Student: What surface does this minibinder cover on its target, the DUF5018 domain-containing protein from Bacteroidota? Here are the sequences.

Target: MKKHSLIAYILVFAGIISSCEPRIDFDEGQWGDTAFITNVNVFTLQAADHELQEFYESGELTPARRRLIISVGNAVIEEENFTATVTVPASADLTRAGIIINHQSMRVEPVGDTPAAGIITDLSEANFLYKLISADGTTHDWLIRIVQEEQ

Starting binder: SEEEFIESLKLSPIQVSILLNIYNKLIELENEVVDSYDEEKKKVSKEDAEKLKLEKVAEIKIIQENIFLAKKILKAQIKKHPERYKWIANQLQ

The predicted pose of the binder on its target:
Amino acid sequence: MKKHSLIAYILVFAGIISSCEPRIDFDEGQWGDTAFITNVNVFTLQAADHELQEFYESGELTPARRRLIISVGNAVIEEENFTATVTVPASADLTRAGIIINHQSMRVEPVGDTPAAGIITDLSEANFLYKLISADGTTHDWLIRIVQEEQ
Amino acid sequence: SEEEFIESLKLSPIQVSILLNIYNKLIELENEVVDSYDEEKKKVSKEDAEKLKLEKVAEIKIIQENIFLAKKILKAQIKKHPERYKWIANQLQ
């Protein structure tokens, strides 16, 4: 199962670098007006704390400040309302966490004071607005809500 | 050279966005491999756990090679079009 997922991602990767003849392919239509979030995760940064640690520290693997996903399950995506709701455990420290947005769009921009995706920041406000911009210029403002489990 | 190949790539904005999604998914996959080791080692002898550890490390190395390549390609695209891809730069660390 996991090896099939890795192969699938590598094949898509290879297809991207080899596919286009001609040069730029904005108008293949696949992603013309598409501006949708497909998933959201919340992460922290922490050192790997397991028996593989020695391989990370020895340089056989990339050093161990890896993104630790702390969100629970997949986000609930309401495409019709442009809302994604992601759940984190009660123990999560939202004052030092980051957002990962999986999307189908050309570009994702934070709106206003919303922090950039992919950085560790204070997410305590738990409601963040991101503008998704499609290839043809269509835009949708998406609300990401972080819900913390009780207890 | 690898650098010349990477810099010669002409990717559309959609292809760059897809590559970013792949980059993020590869990082998630690495985490899954690490977690799977923690679970699978409980089900085998100490001798088999050492073999399992080396198998997981080899798998992670392959994943990391692809993460590095995706990161290099993304950085090259950002360099070519810095205003267009400014939104990605922070996500690459």

Tutor: The helical, 93-residue binder lies across several target strands and their neighbouring loops, and also meets a hydrophobic stretch near the target's N-terminus. That surface offers nonpolar side chains, arginines and exposed backbone groups. All the structures and outcomes here are computed, with no experimental check.

Student: What does K53E do?

Tutor: Predicted affinity rises sharply, and this mutant becomes the parent, the design that further mutations build on. In the binder's third helix, Lys53 rests against target Leu52 and Phe55, whereas Glu53 sits near target Glu51. Like charges should repel, so the local contacts don't explain the gain.

The pose also shifts. Binder Ser17 gains packing and a backbone hydrogen bond with target Met106, and binder Glu28 gains a hydrogen bond to target Asn102. Binder Pro13, Glu30 and Asn31 lose contacts with target Phe26, Tyr56 and Arg66, respectively. The benefit may come from this overall rearrangement.

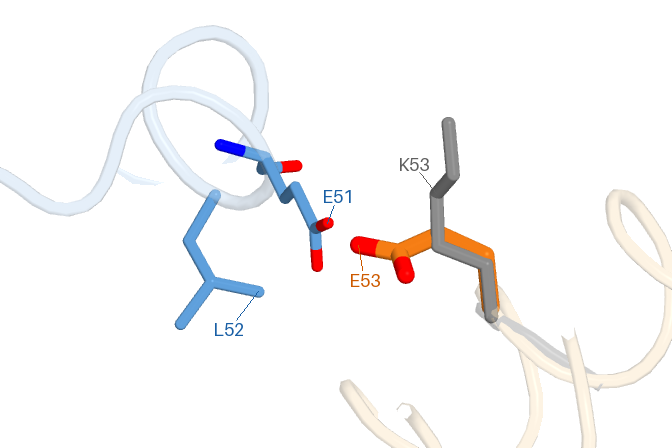
K53E near target Glu51 and Leu52, with the old binder laid onto the new pose, the old side chain gray, the new one orange and target residues blue. In every panel, a dashed line is a polar contact in that particular model; the text counts only contacts that most of the models share.

Student: How about S17M, in the second helix?

Tutor: The mutant is predicted to bind more tightly, so Met17 is carried forward. Ser17 touches target Met106 and hydrogen-bonds to the backbone of target Ser105 and Met106. Methionine gives up those bonds but lies against both Trp31 and Met106 of the target. Its long, flexible side chain probably buries enough nonpolar surface to outweigh the loss.

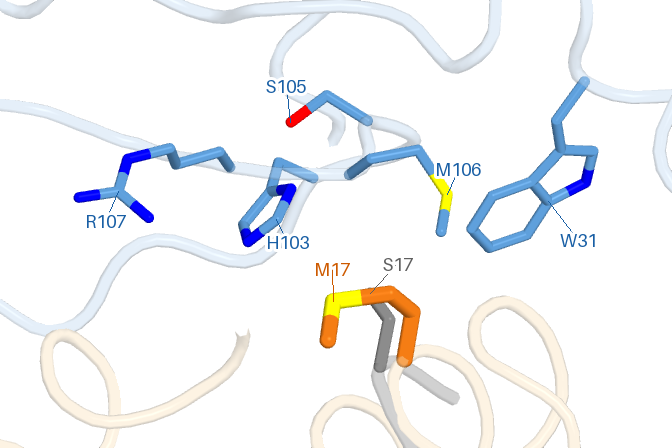
S17M among target Trp31, His103, Ser105, Met106 and Arg107.

Student: And E30N, further along that helix?

Tutor: Computed binding goes down steeply, and the parent keeps Glu30. The glutamate only grazes target Arg66, yet with asparagine the binder has no reliable placement. Losing a negative charge near an arginine could matter, though so slight a contact hardly explains so large a drop.

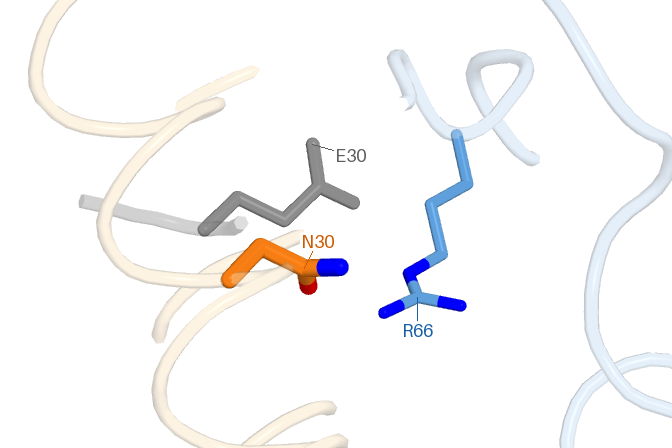
E30N beside target Arg66.

Student: What happens with Q91R, in the fourth helix?

Tutor: Predicted binding is much weaker, so the mutation is dropped. Binder Gln91 sits against target Ala117, and its backbone hydrogen-bonds to target Arg67. The mutant's pose is too uncertain to read contacts from. Arginine may be too long for the site, or its charge may be unwelcome near that target arginine.

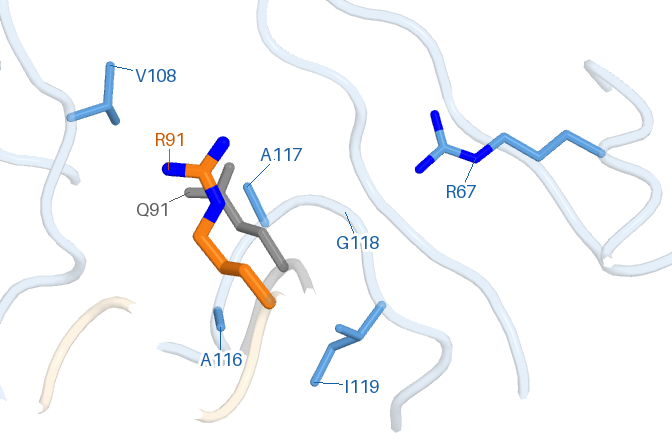
Q91R with target Arg67, Val108 and the loop from Ala116 to Ile119.

Student: How does N31W fare?

Tutor: It is predicted to bind far worse than the parent, which stays. From the second helix, Asn31 hydrogen-bonds to the backbone of target Arg67 and Ile69 and also nestles against Ile69. Tryptophan touches target Leu68 and Ile69 but makes neither bond. Other contacts shuffle too: target Ile69 trades binder Glu28 for Ile27, and binder Asn90 leaves target Ala116. Added bulk apparently cannot replace a small amide paired with the backbone.

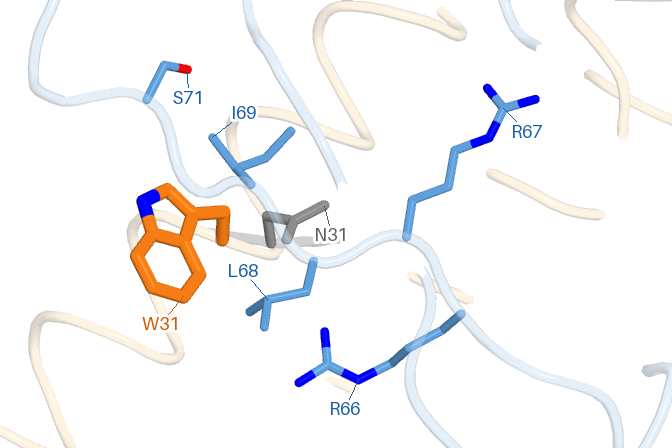
N31W alongside target Arg66, Arg67, Leu68 and Ile69.

Student: What about F68V, in the third helix?

Tutor: Predicted affinity is about the same, and Phe68 stays. In the parent, the ring has no lasting contact with the target, and valine merely brushes target Glu60 and Leu61. Neither side chain seems to contribute much in this pose.

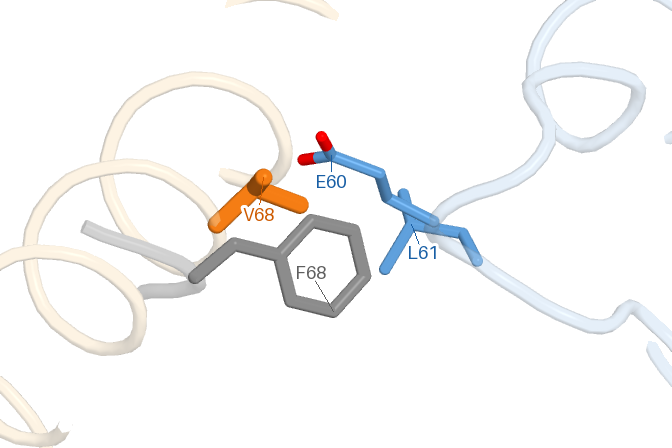
F68V near target Glu60 and Leu61.

Student: What comes of W87M?

Tutor: Predicted affinity falls a long way, so the parent is unchanged. Trp87, in the binder's fourth helix, lies against target Arg107 and Val108. With methionine, the binder cannot be placed with confidence. A broad, rigid ring likely covers this strand in a way that a thin, flexible chain cannot.

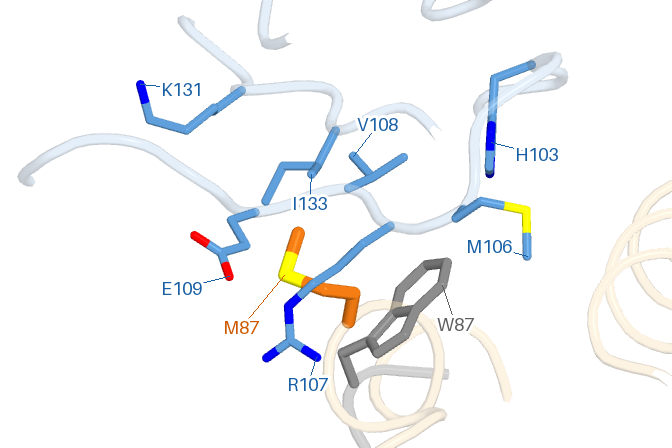
W87M, with the mutant laid onto the parent's pose, near target His103, Met106, Arg107 and Val108.

Student: And N90Q, about a turn away?

Tutor: This mutant is predicted to bind much more weakly and is set aside. Binder Asn90 fits against Ala116 and Ile119 in a target loop, while the mutant has no dependable pose. Glutamine keeps the amide and adds just one methylene, which suggests that length matters here.

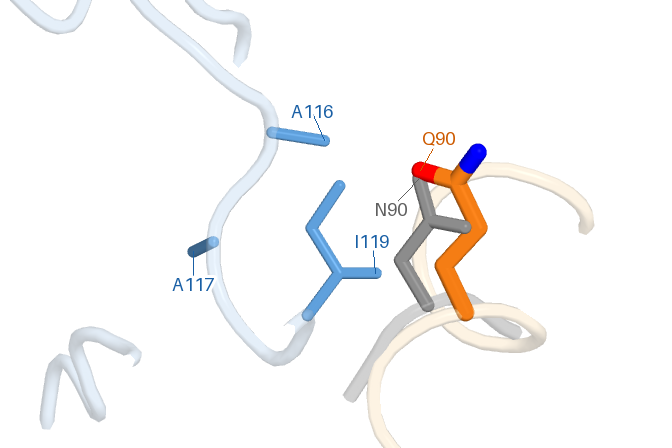
N90Q beside target Ala116, Ala117 and Ile119.

Student: What does Y37F do, back in the second helix?

Tutor: Computed binding holds about level, and the parent retains Tyr37. The tyrosine touches target Lys2. Phenylalanine, lacking the hydroxyl, has no persistent partner, while elsewhere binder Leu69 picks up target Phe13. Either the lysine contact is worth little or the new one offsets its loss.

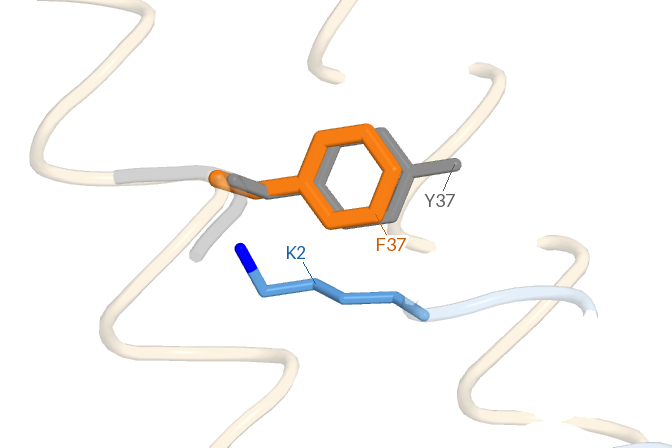
Y37F near target Lys2.

Student: How does V34Y compare?

Tutor: Predicted binding is stronger, and this mutant becomes the parent. Val34, also in the second helix, scarcely reaches target Arg66, and Tyr34 makes no consistent target contact. The pose shifts, so the larger side chain may help indirectly, but the contacts don't show how.

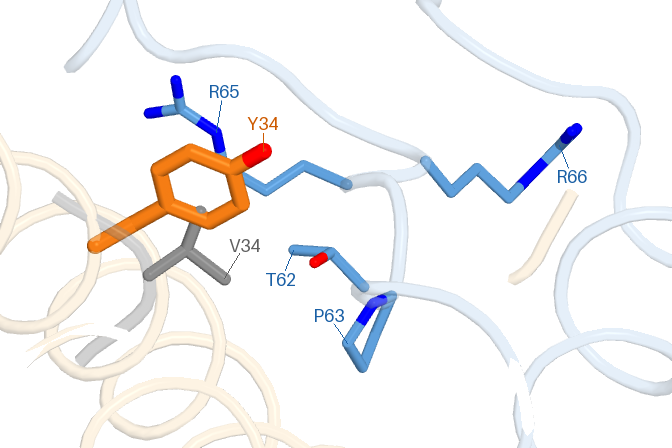
V34Y with target Thr62, Pro63, Arg65 and Arg66.

Student: What is the result for N31D?

Tutor: Computed binding goes down a great deal, so Asn31 remains. Aspartate still touches target Ile69 and forms a salt bridge with target Arg66, but the hydrogen bonds to the backbone of target Arg67 and Ile69 disappear. Binder Val57 gains target Phe55, while binder Glu28 and Asn90 lose target Ile69 and Ala116, respectively.

Aspartate is close to asparagine in size but lacks its hydrogen-bond donor. Since tryptophan loses the same bonds, backbone pairing is the likeliest thing that both mutants are missing.

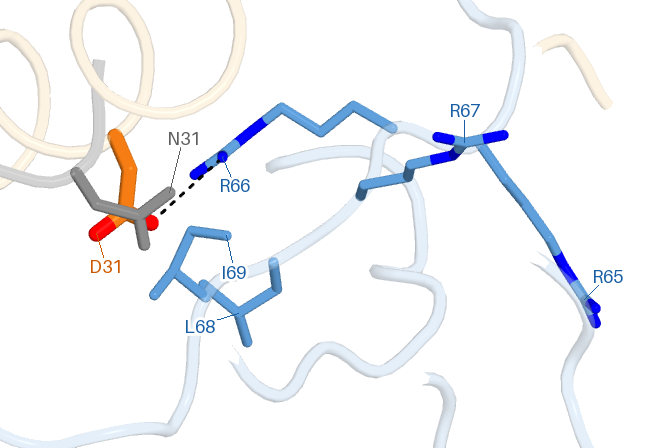
N31D along the target stretch from Arg65 to Ile69.

Student: And I18M?

Tutor: There is little change in predicted affinity, and the mutation is not kept. Ile18, in the second helix, leans on target Trp31, and methionine reaches target Ile16 and Phe26 as well. Gains elsewhere include a salt bridge from binder Glu59 to target Lys3, but the backbone of binder Gln91 loses its hydrogen bond to target Arg67. The gains and the loss may cancel.

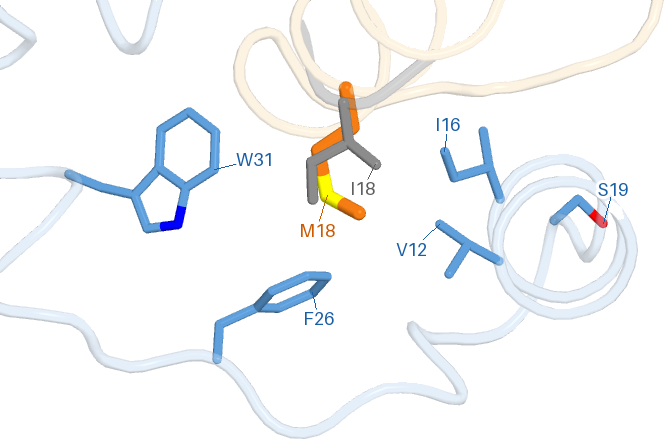
I18M among target Val12, Ile16, Ser19, Phe26 and Trp31.

Student: What follows from I27D, in the same helix?

Tutor: The mutant is predicted to bind far worse, leaving the parent as it is. Binder Ile27 rests against target Arg67, and with aspartate no trustworthy pose emerges. An acid might seem a natural partner for arginine, but arginine also has a hydrocarbon stem, which isoleucine may be covering. Aspartate would do that poorly, and it is less suited to a helix.

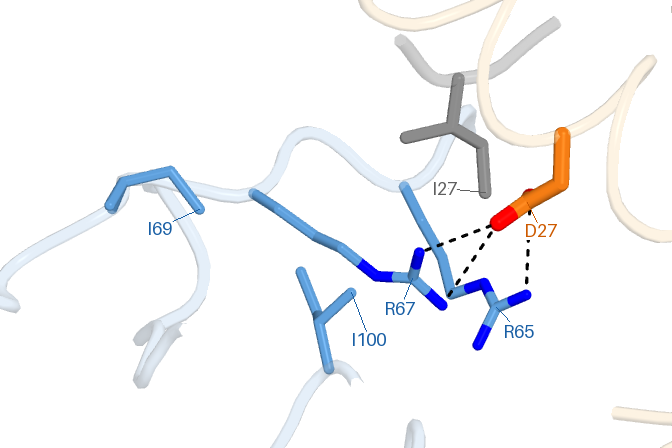
I27D with target Arg65, Arg67, Ile69 and Ile100.

Student: How about L11V?

Tutor: It is predicted to bind about as well as the parent, which keeps Leu11. From the loop before the second helix, leucine touches target Ile16. The shorter valine holds no regular contact, so that interaction appears dispensable.

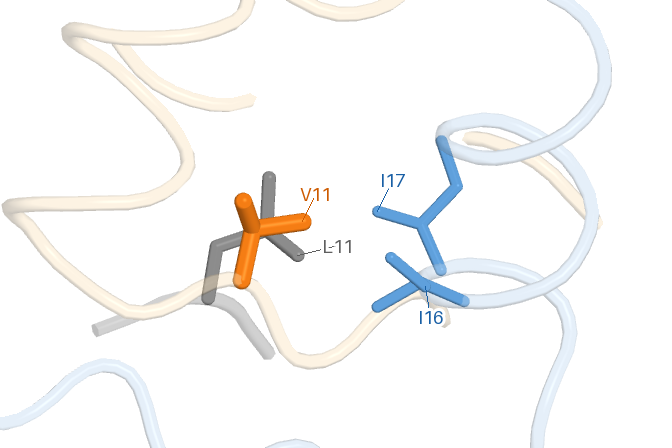
L11V near target Ile16 and Ile17.

Student: And I14T?

Tutor: Computed binding is essentially unchanged, and Ile14 stays. Near the start of the second helix, isoleucine meets target Glu28, Trp31 and Met106. The smaller, more polar threonine keeps only Trp31, and the pose shifts. This end of the interface seems able to adjust.

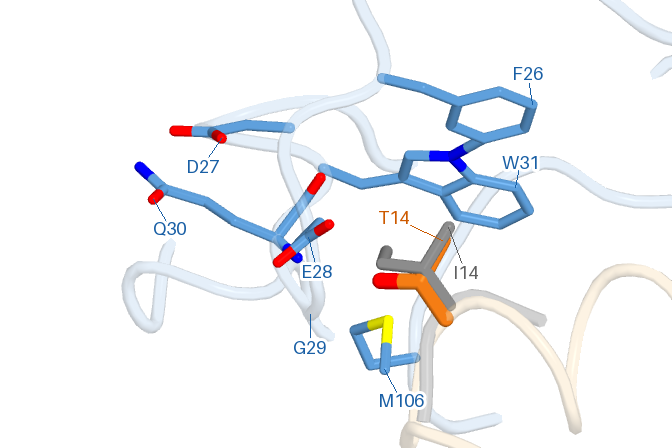
I14T with target Phe26, Glu28, Trp31 and Met106.

Student: Which design comes out best overall?

Tutor: The one carrying K53E/S17M/V34Y. It is predicted to bind far more tightly than the starting binder, and its interface is modelled with confidence.

Final binder: SEEEFIESLKLSPIQVMILLNIYNKLIELENEVYDSYDEEKKKVSKEDAEKLELEKVAEIKIIQENIFLAKKILKAQIKKHPERYKWIANQLQ

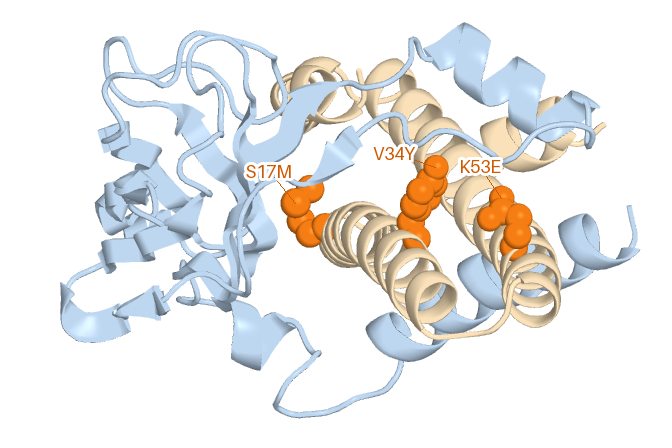
The whole final complex, with the target pale blue, the binder pale orange and the side chains changed by K53E/S17M/V34Y as orange spheres.

Student: So what does this target want from a binder?

Tutor: The predictions favor an interface carried by the binder's second and fourth helices. On the second, they favor a long nonpolar Met17 against target Trp31 and Met106, a hydrophobic Ile27 against target Arg67, and the amide of Asn31 bonded to the backbone of target Arg67 and Ile69. Binder Tyr23, Asn24 and Glu28 add hydrogen bonds, though no mutant tests them. On the fourth, they favor the broad ring of Trp87 over target Arg107 and Val108, with a compact Asn90 and a neutral Gln91 against the target loop from Ala116 to Ile119.

They also prefer Glu30, Tyr34 and Glu53 in the binder, for reasons the contacts leave unclear, while binder positions 11, 14, 18, 37 and 68 tolerate the substitutions tried. The changes to avoid in the binder are an aspartate at 27, an asparagine at 30, trading the backbone bonds at 31 for bulk or charge, removing the ring at 87, lengthening the amide at 90 and putting an arginine at 91.